Nanobody mutations against a ThiS family protein

The target is a ThiS family protein from Rhodobacterales, or possibly one domain of it. The binder is a nanobody, with three binding loops (CDR1, CDR2 and CDR3) on a supporting framework. Residues are numbered sequentially along each chain, not by an antibody scheme.

Target sequence: MSDPVKVHLWSSLTRFTDGERVIEVEADTAGGVLKALKDAYPGLAPVLDAGVSVVIEDEMAPSLHTQVGAGAQVYLMQRLKGG

Starting nanobody: QVQLQESGGGLVAAGGSLRLSCAASGNISSFYAVGWYRQAPGKERELVASIRSSGSTNYADSVKGRFTISRDNAKNTVYLAMASLKPEDTAVYYCAARLNNVVRPGQTREEIYDYWGQGTQVTVSS

Predicted structure:
């Protein structure tokens, strides 16, 4: 029904996603996005579980409960230590 | 409704070549992607190669430079040309197709593919 969100991965993650750099996800929250990715591509789990920043339409999601709108552009960013 | 039928497997000496075919009963040009997966005994199914409707391809690192995926839309067939075969390439090779690039929570890696073939055995002897 609603348009899937478009999730953009950084390049080194594509080894785990069958080469997909942008994945369409049917999910309503930042947490749902991460769950969908890990369920479909289990190799992502160690990286995503170690912590990533989820950026939705240029704003960092403050929690995994953050809502994602239909068709939103979502970027996963590698979390930098000390940051 | 769509059925995928693999063929072309068999026994081949190391260094040899094989070409696998995946014939579809439906319009293969309407899929987002078609790919080849393989499963060796005691191992998980792994991607070997995929081709998107755009024509772009992806290969596992272990086969890059040796395997080529291609598509013939008129024949509704996807091919995997395998060269310089090694004993570690021994596996059952499965053709799989997905209608779109959409995933959702609870959907496993195998479930993101809408259709799977029955598999064809490739055995590479040393």
């Amino acid at each position: 029904m609603s348009d899937p969100v478009k999730v953009h991965l950084w390049s080194s993650l594509t080894r785990f996603t069958d080469g997909e750099r942008v994945i369409e996800v049917e999910a309503d929250t930042a947490g749902g996005v991460l769950k969908a990715l890990k369920d479909a591509y289990p190799g992502l789990a160690p990286v995503l579980d170690a912590g990533v920043s989820v950026v939705i339409e240029d704003e960092m999601a403050p929690s995994l409960h953050t809502q994602v709108g239909a068709g939103a552009q979502v970027y996963l960013m590698q979390r930098l230590k000390g940051g | 409704q769509v059925q995928l039928q693999e063929s072309g497997g068999g026994l081949v000496a190391a260094g040899g070549s094989l070409r696998l075919s995946c014939a579809a009963s439906g319009n293969i040009s309407s899929f987002y992607a078609v790919g080849w997966y393989r499963q060796a005994p005691g191992k998980e199914r792994e991607l070997v190669a995929s081709i998107r409707s755009s024509g772009s391809t992806n290969y596992a690192d272990s086969v890059k430079g040796r395997f080529t995926i291609s598509r013939d839309n008129a024949k509704n067939t996807v091919y995997l040309a395998m060269a310089s075969l090694k004993p570690e390439d021994t596996a059952v090779y499965y053709c799989a197709a997905r209608l779109n690039n959409v995933v959702r929570p609870g959907q496993t890696r195998e479930e993101i593919y809408d259709y799977w073939g029955q598999g064809t055995q490739v055995t590479v002897s040393s």

The site on the target includes a strand (V22 to V25), helical stretches (T14 to F16, and much of K35 to A40), and loop residues such as P4, T17 to E20, E26 and Y41.

Every structure and binding effect described here is computed, and none has been measured. Each mutant is made from, and compared with, the best design so far, called the working design. Its mutations are carried forward only if it improves on that design.

1. Q: Do R109L and Y113Q, both in CDR3, make the binder less effective at binding the target? A: Yes, less effective, according to the prediction. Binder R109 forms a salt bridge with target D18, whereas the uncharged leucine only brushes target D39 and A40. Binder Y113 just grazes D18, and glutamine there makes no lasting contact. The lost charge pair is the likelier cause, though the mutations are not tested separately.

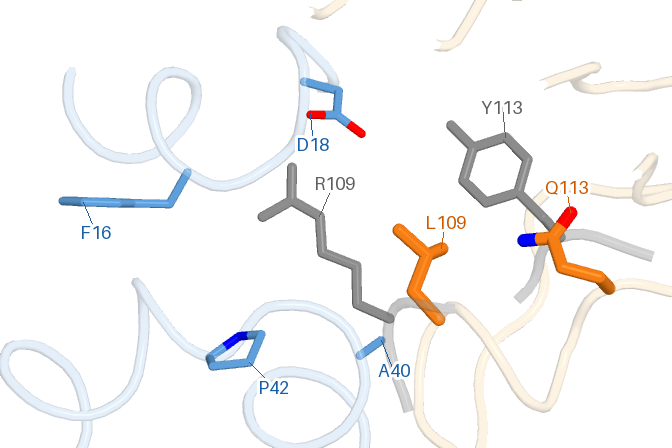
R109L and Y113Q near target F16, D18, A40 and P42, with old side chains in gray, new ones in orange and target residues in blue. In every panel, a dashed line is a polar contact in that particular model; the description keeps to bonds found in a majority of the models.

2. Q: Is there any binding penalty from Y32I in CDR1 with N58I in CDR2? A: Yes, a penalty is predicted. Binder Y32 lies against target E20 and hydrogen-bonds to it, while isoleucine hardly reaches it. Binder N58 hydrogen-bonds to the backbone of target D18 and rests on D18 and G19; its replacement keeps only the G19 contact. Isoleucine's side chain cannot hydrogen-bond, so it probably suits this acidic loop poorly.

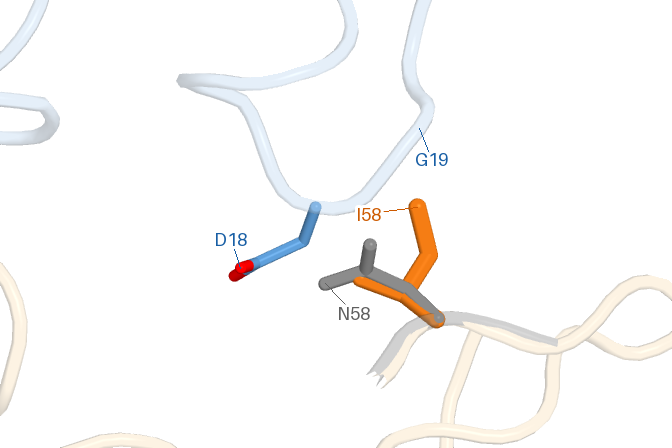
N58I beside target D18 and G19, with the earlier binder laid onto the mutant's pose.

3. Q: Would a mutant with Y32W in CDR1 and R104K and Y113I in CDR3 be a stronger or a weaker candidate? A: Much weaker, the modelling suggests. In the working design, binder Y32 hydrogen-bonds to target E20, binder R104 lies against target E26, and binder Y113 grazes target D18. The mutant cannot be placed reliably on the target, so its contacts offer no explanation. Tryptophan's extra bulk is one possibility, but no single mutation can be blamed.

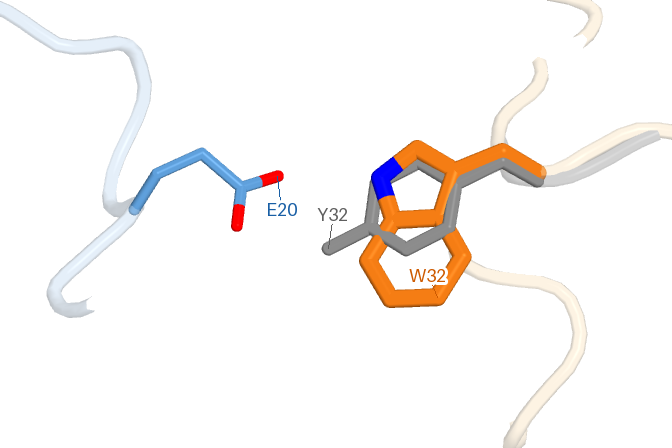
Y32W beside target E20, with the mutant laid onto the working design's pose.

4. Q: Should the CDR3 pair N101A and R104Q be avoided? A: Yes, predicted binding drops. Binder N101 hydrogen-bonds to the backbone of target V22 and pairs backbone to backbone with target E24. Alanine loses these bonds and only skims E24. Binder Q104 gains a hydrogen bond to target E26, where arginine simply packed, and binder P105 now touches E26 too. However, P105 leaves target A27 and G32, and binder V103 leaves target I23. The pair seems to loosen CDR3's fit along the target strand.

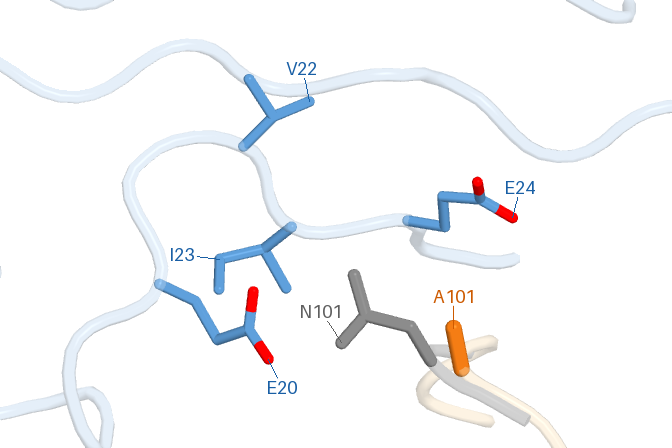
N101A beside target E20, V22, I23 and E24.

5. Q: What would you expect from V102K and P105D in CDR3? A: Expect weaker binding, most likely. Lysine at binder position 102 keeps valine's packing on target P4 and E24, but not on E26. Binder P105 rests on target A27, G32, K35 and A36; aspartate trades that for a salt bridge with K35 and sits close to the similarly charged target D39. Binder V103 also loses target A36, although binder N101 gains a contact with target E20. Repulsion and lost packing plausibly outweigh the new bridge.

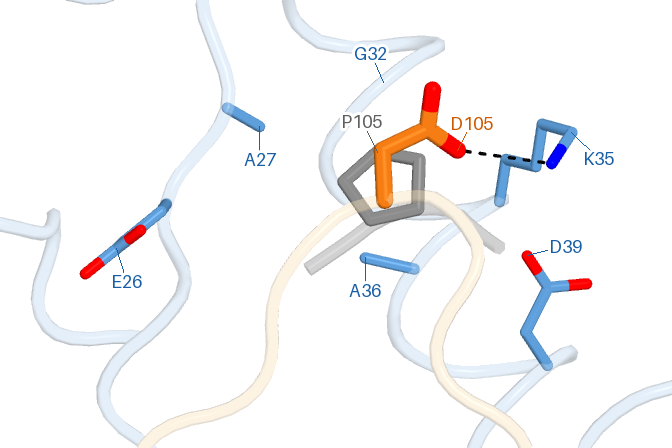
P105D among target E26, A27, G32, K35, A36 and D39.

6. Q: After R52T in CDR2, does the binder bind the target more or less avidly? A: Less avidly, in the model. The long, positive side chain of binder R52 forms a salt bridge with target E20, which the short, neutral threonine scarcely reaches. At target D18, binder N58 gains a hydrogen bond while framework residue L47 loses its packing. In this setting, nothing appears to make up for the missing salt bridge.

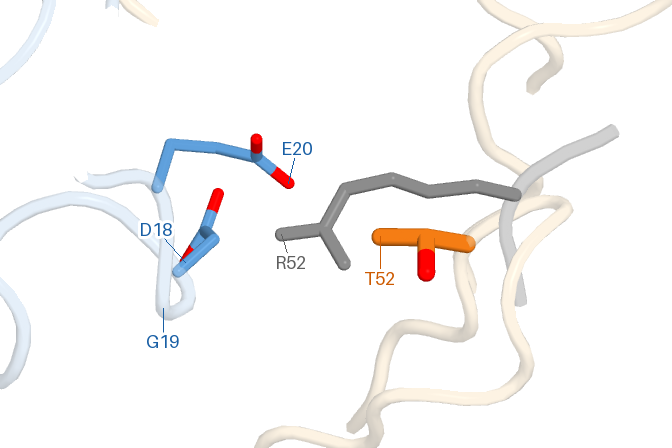
R52T beside target D18, G19 and E20.

7. Q: Does V102R in CDR3 render the binder less effective? A: No, it is predicted to be more effective. Binder V102 packs against target P4, E24 and E26. Arginine gives up the E26 contact, keeps the others and adds a salt bridge with E24. That charge pair may explain the gain here; the lysine in mutant 5, which came with P105D, forms no such bridge. V102R enters the working design.

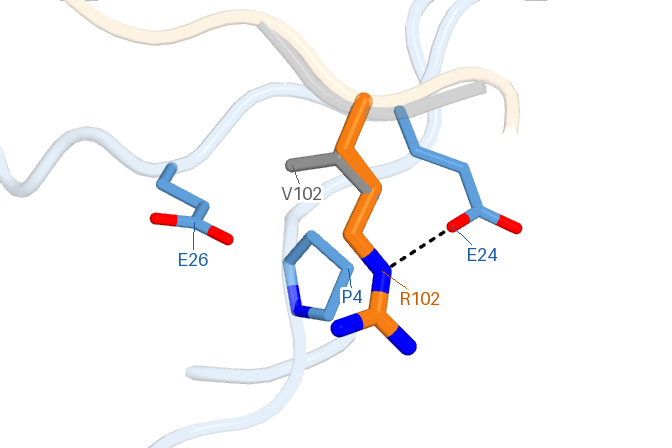
V102R beside target P4, E24 and E26.

8. Q: Is there any binding penalty from R52T now that the binder carries R102? A: Yes, the calculation shows a penalty. Here binder R52 both bridges to target E20 and hydrogen-bonds to the backbone of target G19, while threonine holds no stable contact. Binder Y113 also loses a hydrogen bond to target D18, though R102 picks up packing on target E26. As in mutant 6, the grip on the acidic loop seems to suffer.

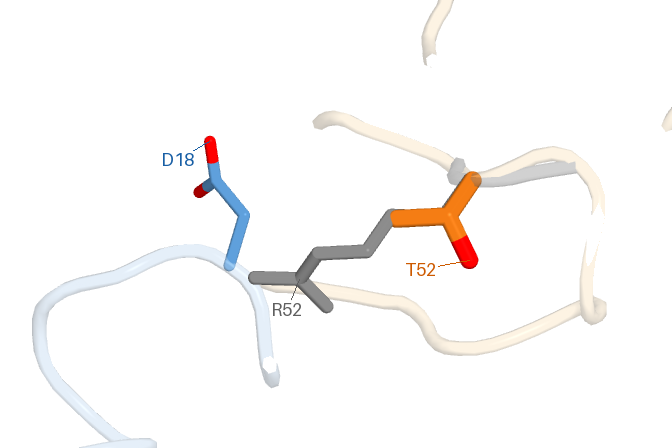
R52T near target D18, with the earlier binder laid onto the mutant's pose.

9. Q: Would combining R52T with P105A and I112L in CDR3 give a stronger or a weaker candidate? A: Stronger, by the prediction. Binder T52 lacks arginine's salt bridge and its bond to target G19, but this time it packs against target E20 and hydrogen-bonds to it. Binder S54 also bonds to E20. Binder Y32 moves its hydrogen bond from E20 to target D18, which framework residues Y37 and L47 release.

In CDR3, A105 keeps only target K35 from proline's broader footprint, and L112 grazes target A40 where isoleucine lay against target Y41. Since R52T alone fares worse, one or both CDR3 mutations may let the binder settle so that short hydroxyl side chains reach E20. All three mutations are carried forward.

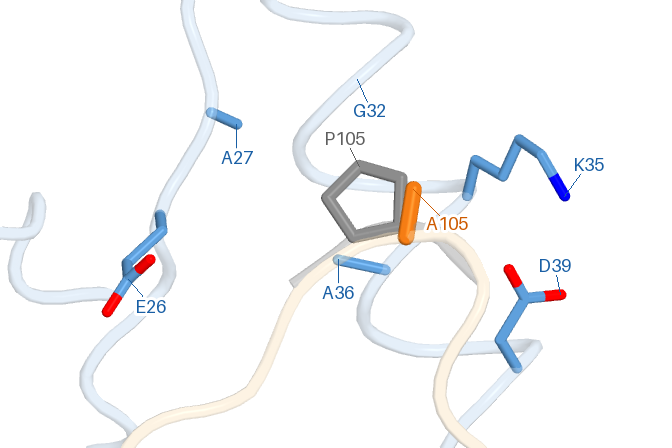
P105A among target E26, A27, G32, K35, A36 and D39.

10. Q: Should Y32K in CDR1 with R104Y in CDR3 be avoided? A: Yes, predicted binding drops sharply. Binder Y32 hydrogen-bonds to target D18 and packs on D18 and E20, whereas lysine, despite its complementary charge, only brushes E20. Binder R104 by now forms a salt bridge with target E26; tyrosine merely skims E26 and A36. Binder T52, S54 and S56 all lose their hydrogen bonds to E20, while binder L112 gains packing on target Y41. The damage thus seems to spread beyond the mutated positions.

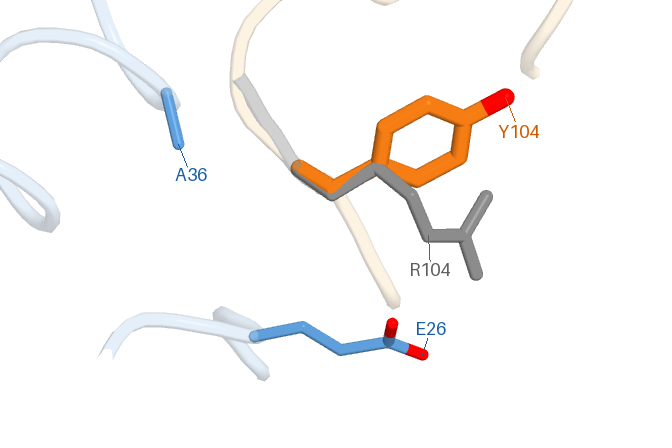
R104Y near target E26 and A36.

11. Q: What would you expect from E111Q in CDR3? A: Expect roughly unchanged binding. Neither glutamate nor glutamine at binder position 111 makes a lasting contact with the target. Removing a negative charge might seem helpful against an acidic site, but this one is probably too far away to matter. The working design keeps E111.

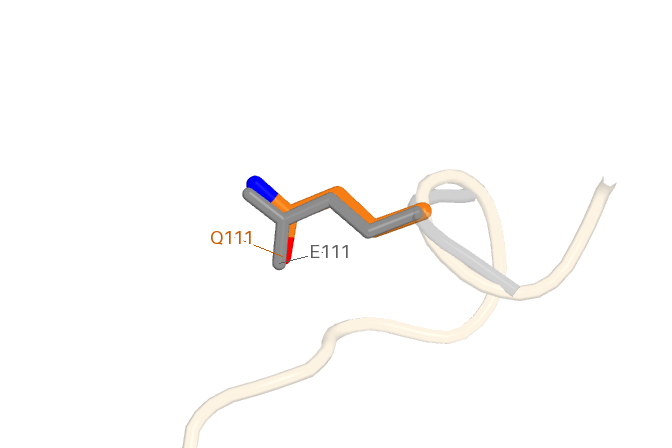
E111Q, with no target residue close enough to be drawn.

12. Q: After N58Q in CDR2 and V103I in CDR3, does the binder bind more or less avidly? A: More avidly, the model indicates. Binder N58 hydrogen-bonds to the backbone of target R15 and T17. The longer glutamine bonds to the backbone of T14 and T17 instead, and extends its packing from target D18 to T17.

Binder V103 sits among target I23, V25, A36, A40 and Y41. Isoleucine exchanges the Y41 contact for target L37 and keeps the backbone pairing with target E24 and E26, though binder R104 stops packing on E26. Better reach and fuller occupation of a hydrophobic pocket may each contribute. Both mutations join the working design.

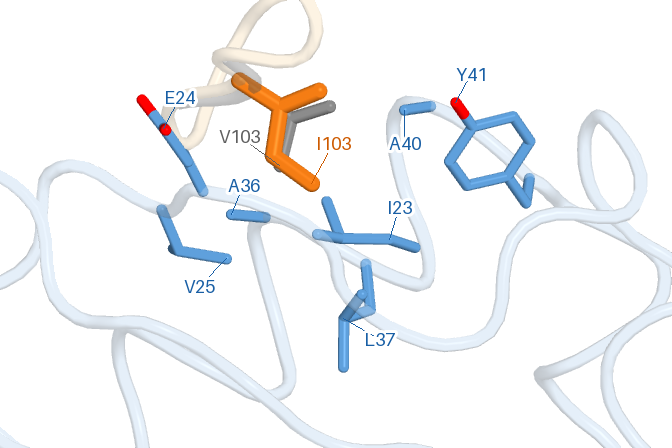
V103I among target I23, E24, V25, A36, L37, A40 and Y41.

13. Q: Do Y32H in CDR1 and I103V and G106A in CDR3 make the binder less effective? A: Yes, far less effective in the prediction. Histidine at binder position 32 hydrogen-bonds to target E20 but gives up tyrosine's hold on target D18, and binder T52 and S54 lose their bonds to E20. Binder V103 again touches target Y41 rather than L37. Binder A106 keeps glycine's backbone hydrogen bond to target D39, and binder R104 regains packing on target E26. Disruption around E20 is a plausible cause, but the three effects cannot be separated.

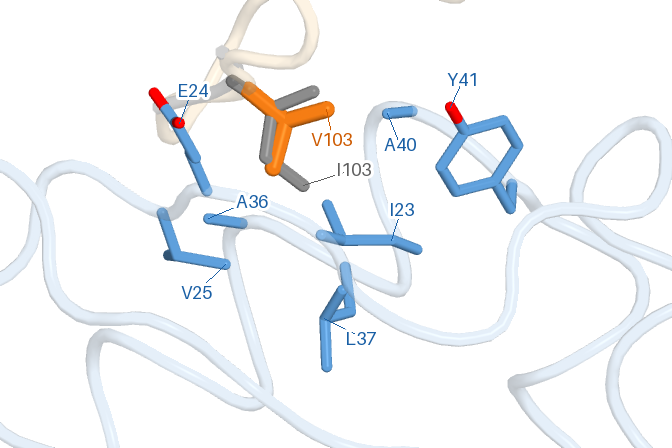
I103V among target I23, E24, V25, A36, L37, A40 and Y41.

14. Q: Is there any binding penalty from restoring three starting residues with T52R, R102V and A105P? A: Yes, a large one is predicted. Binder R52 recovers its salt bridge with target E20, and binder P105 spreads over target G32, K35 and A36, while binder V102 loses arginine's packing and salt bridge with target E24. The binder also shifts on the target: its Y32 leaves target D18, and its S54 no longer bonds to E20. The recovered contacts apparently cannot pay for the arrangement they displace.

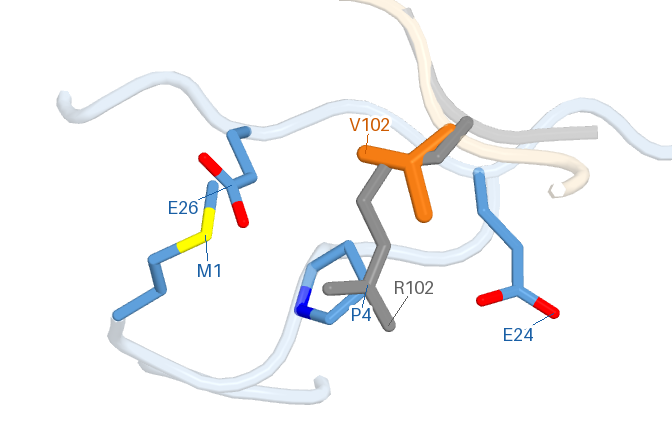
R102V near target M1, P4, E24 and E26.

15. Q: Would R102V alone give a stronger or a weaker candidate? A: Neither; it is predicted to be about equivalent. Valine loses arginine's hold on target E24 but still packs on target P4 and E26. Binder Q58 gains packing on target R15, and binder R104 on E26, which may compensate. The advantage of arginine in mutant 7 therefore seems to depend on context, and the drop in mutant 14 probably involves position 52, position 105 or both. R102 stays in the working design.

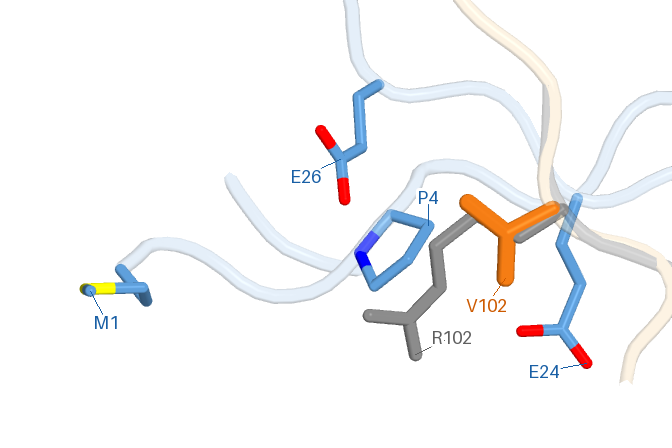
R102V, as the only mutation, near target M1, P4, E24 and E26.

16. Q: Should A105W, G106Y and Q107W in CDR3 be avoided? A: Yes, predicted binding falls steeply. In the working design, binder A105 rests on target K35, while binder G106 and Q107 hydrogen-bond through their backbones to target D39 and A40, respectively. No trustworthy bound structure emerges for the mutant, so its contacts are unknown. Three consecutive aromatic side chains may be too bulky for a segment that runs so close to the target helix.

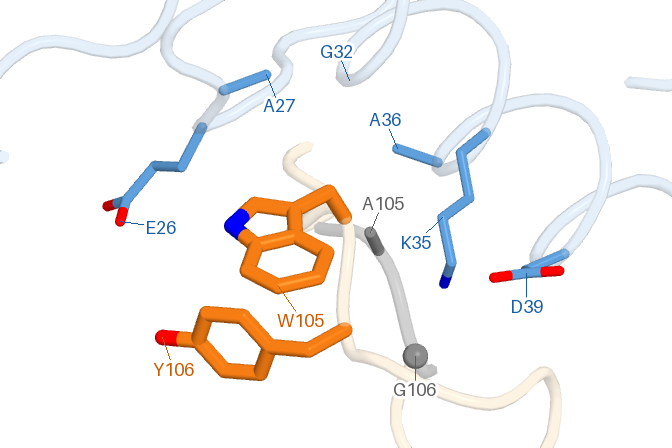
A105W and G106Y near target E26, A27, G32, K35, A36 and D39.

The best design overall is mutant 12, which carries R52T, N58Q, V102R, V103I, P105A and I112L. It is predicted to bind far better than the starting nanobody, and its interface is modelled with confidence.

Final nanobody: QVQLQESGGGLVAAGGSLRLSCAASGNISSFYAVGWYRQAPGKERELVASITSSGSTQYADSVKGRFTISRDNAKNTVYLAMASLKPEDTAVYYCAARLNNRIRAGQTREELYDYWGQGTQVTVSS

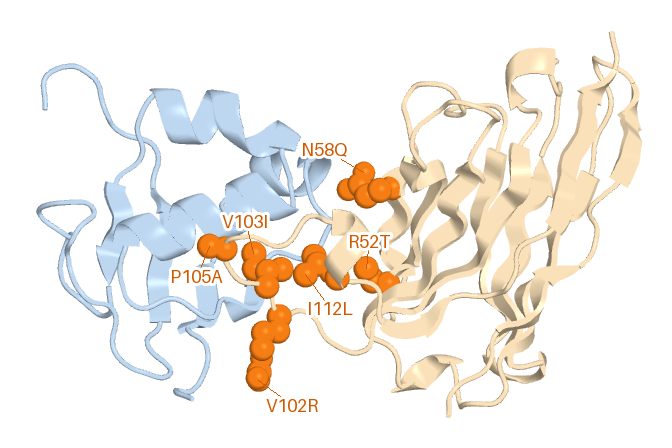
The final complex, with the target in pale blue, the binder in pale orange and the side chains that differ from the start as orange spheres.

Against this target, the predictions favor a CDR3 that pairs with the strand and follows the helix closely. Binder position 103 suits a branched hydrophobic residue, isoleucine in the best design, set among target I23, V25, A36, L37 and A40 while its backbone bonds to E24 and E26. Asparagine at binder 101 adds a bond to the backbone of target V22. Binder 102 accepts arginine or valine in the final setting, and small residues at 105 and 106 fit beside target K35 and D39.

Around target D18 and E20, the predictions favor well-placed hydrogen bonds and salt bridges: from the binder's Y32, T52, S54, S56, R98 and R109, with Q58 reaching the nearby target backbone. Threonine at 52 is favored only in designs that also carry A105 and L112; in the earlier designs, arginine does better.

The predictions disfavor R52T on its own, aspartate at binder 105 beside target D39, and a run of aromatics at 105 to 107. Every mutant that replaces binder Y32, N101, R104 or R109 also fares worse, so these are best kept, although none is tested alone.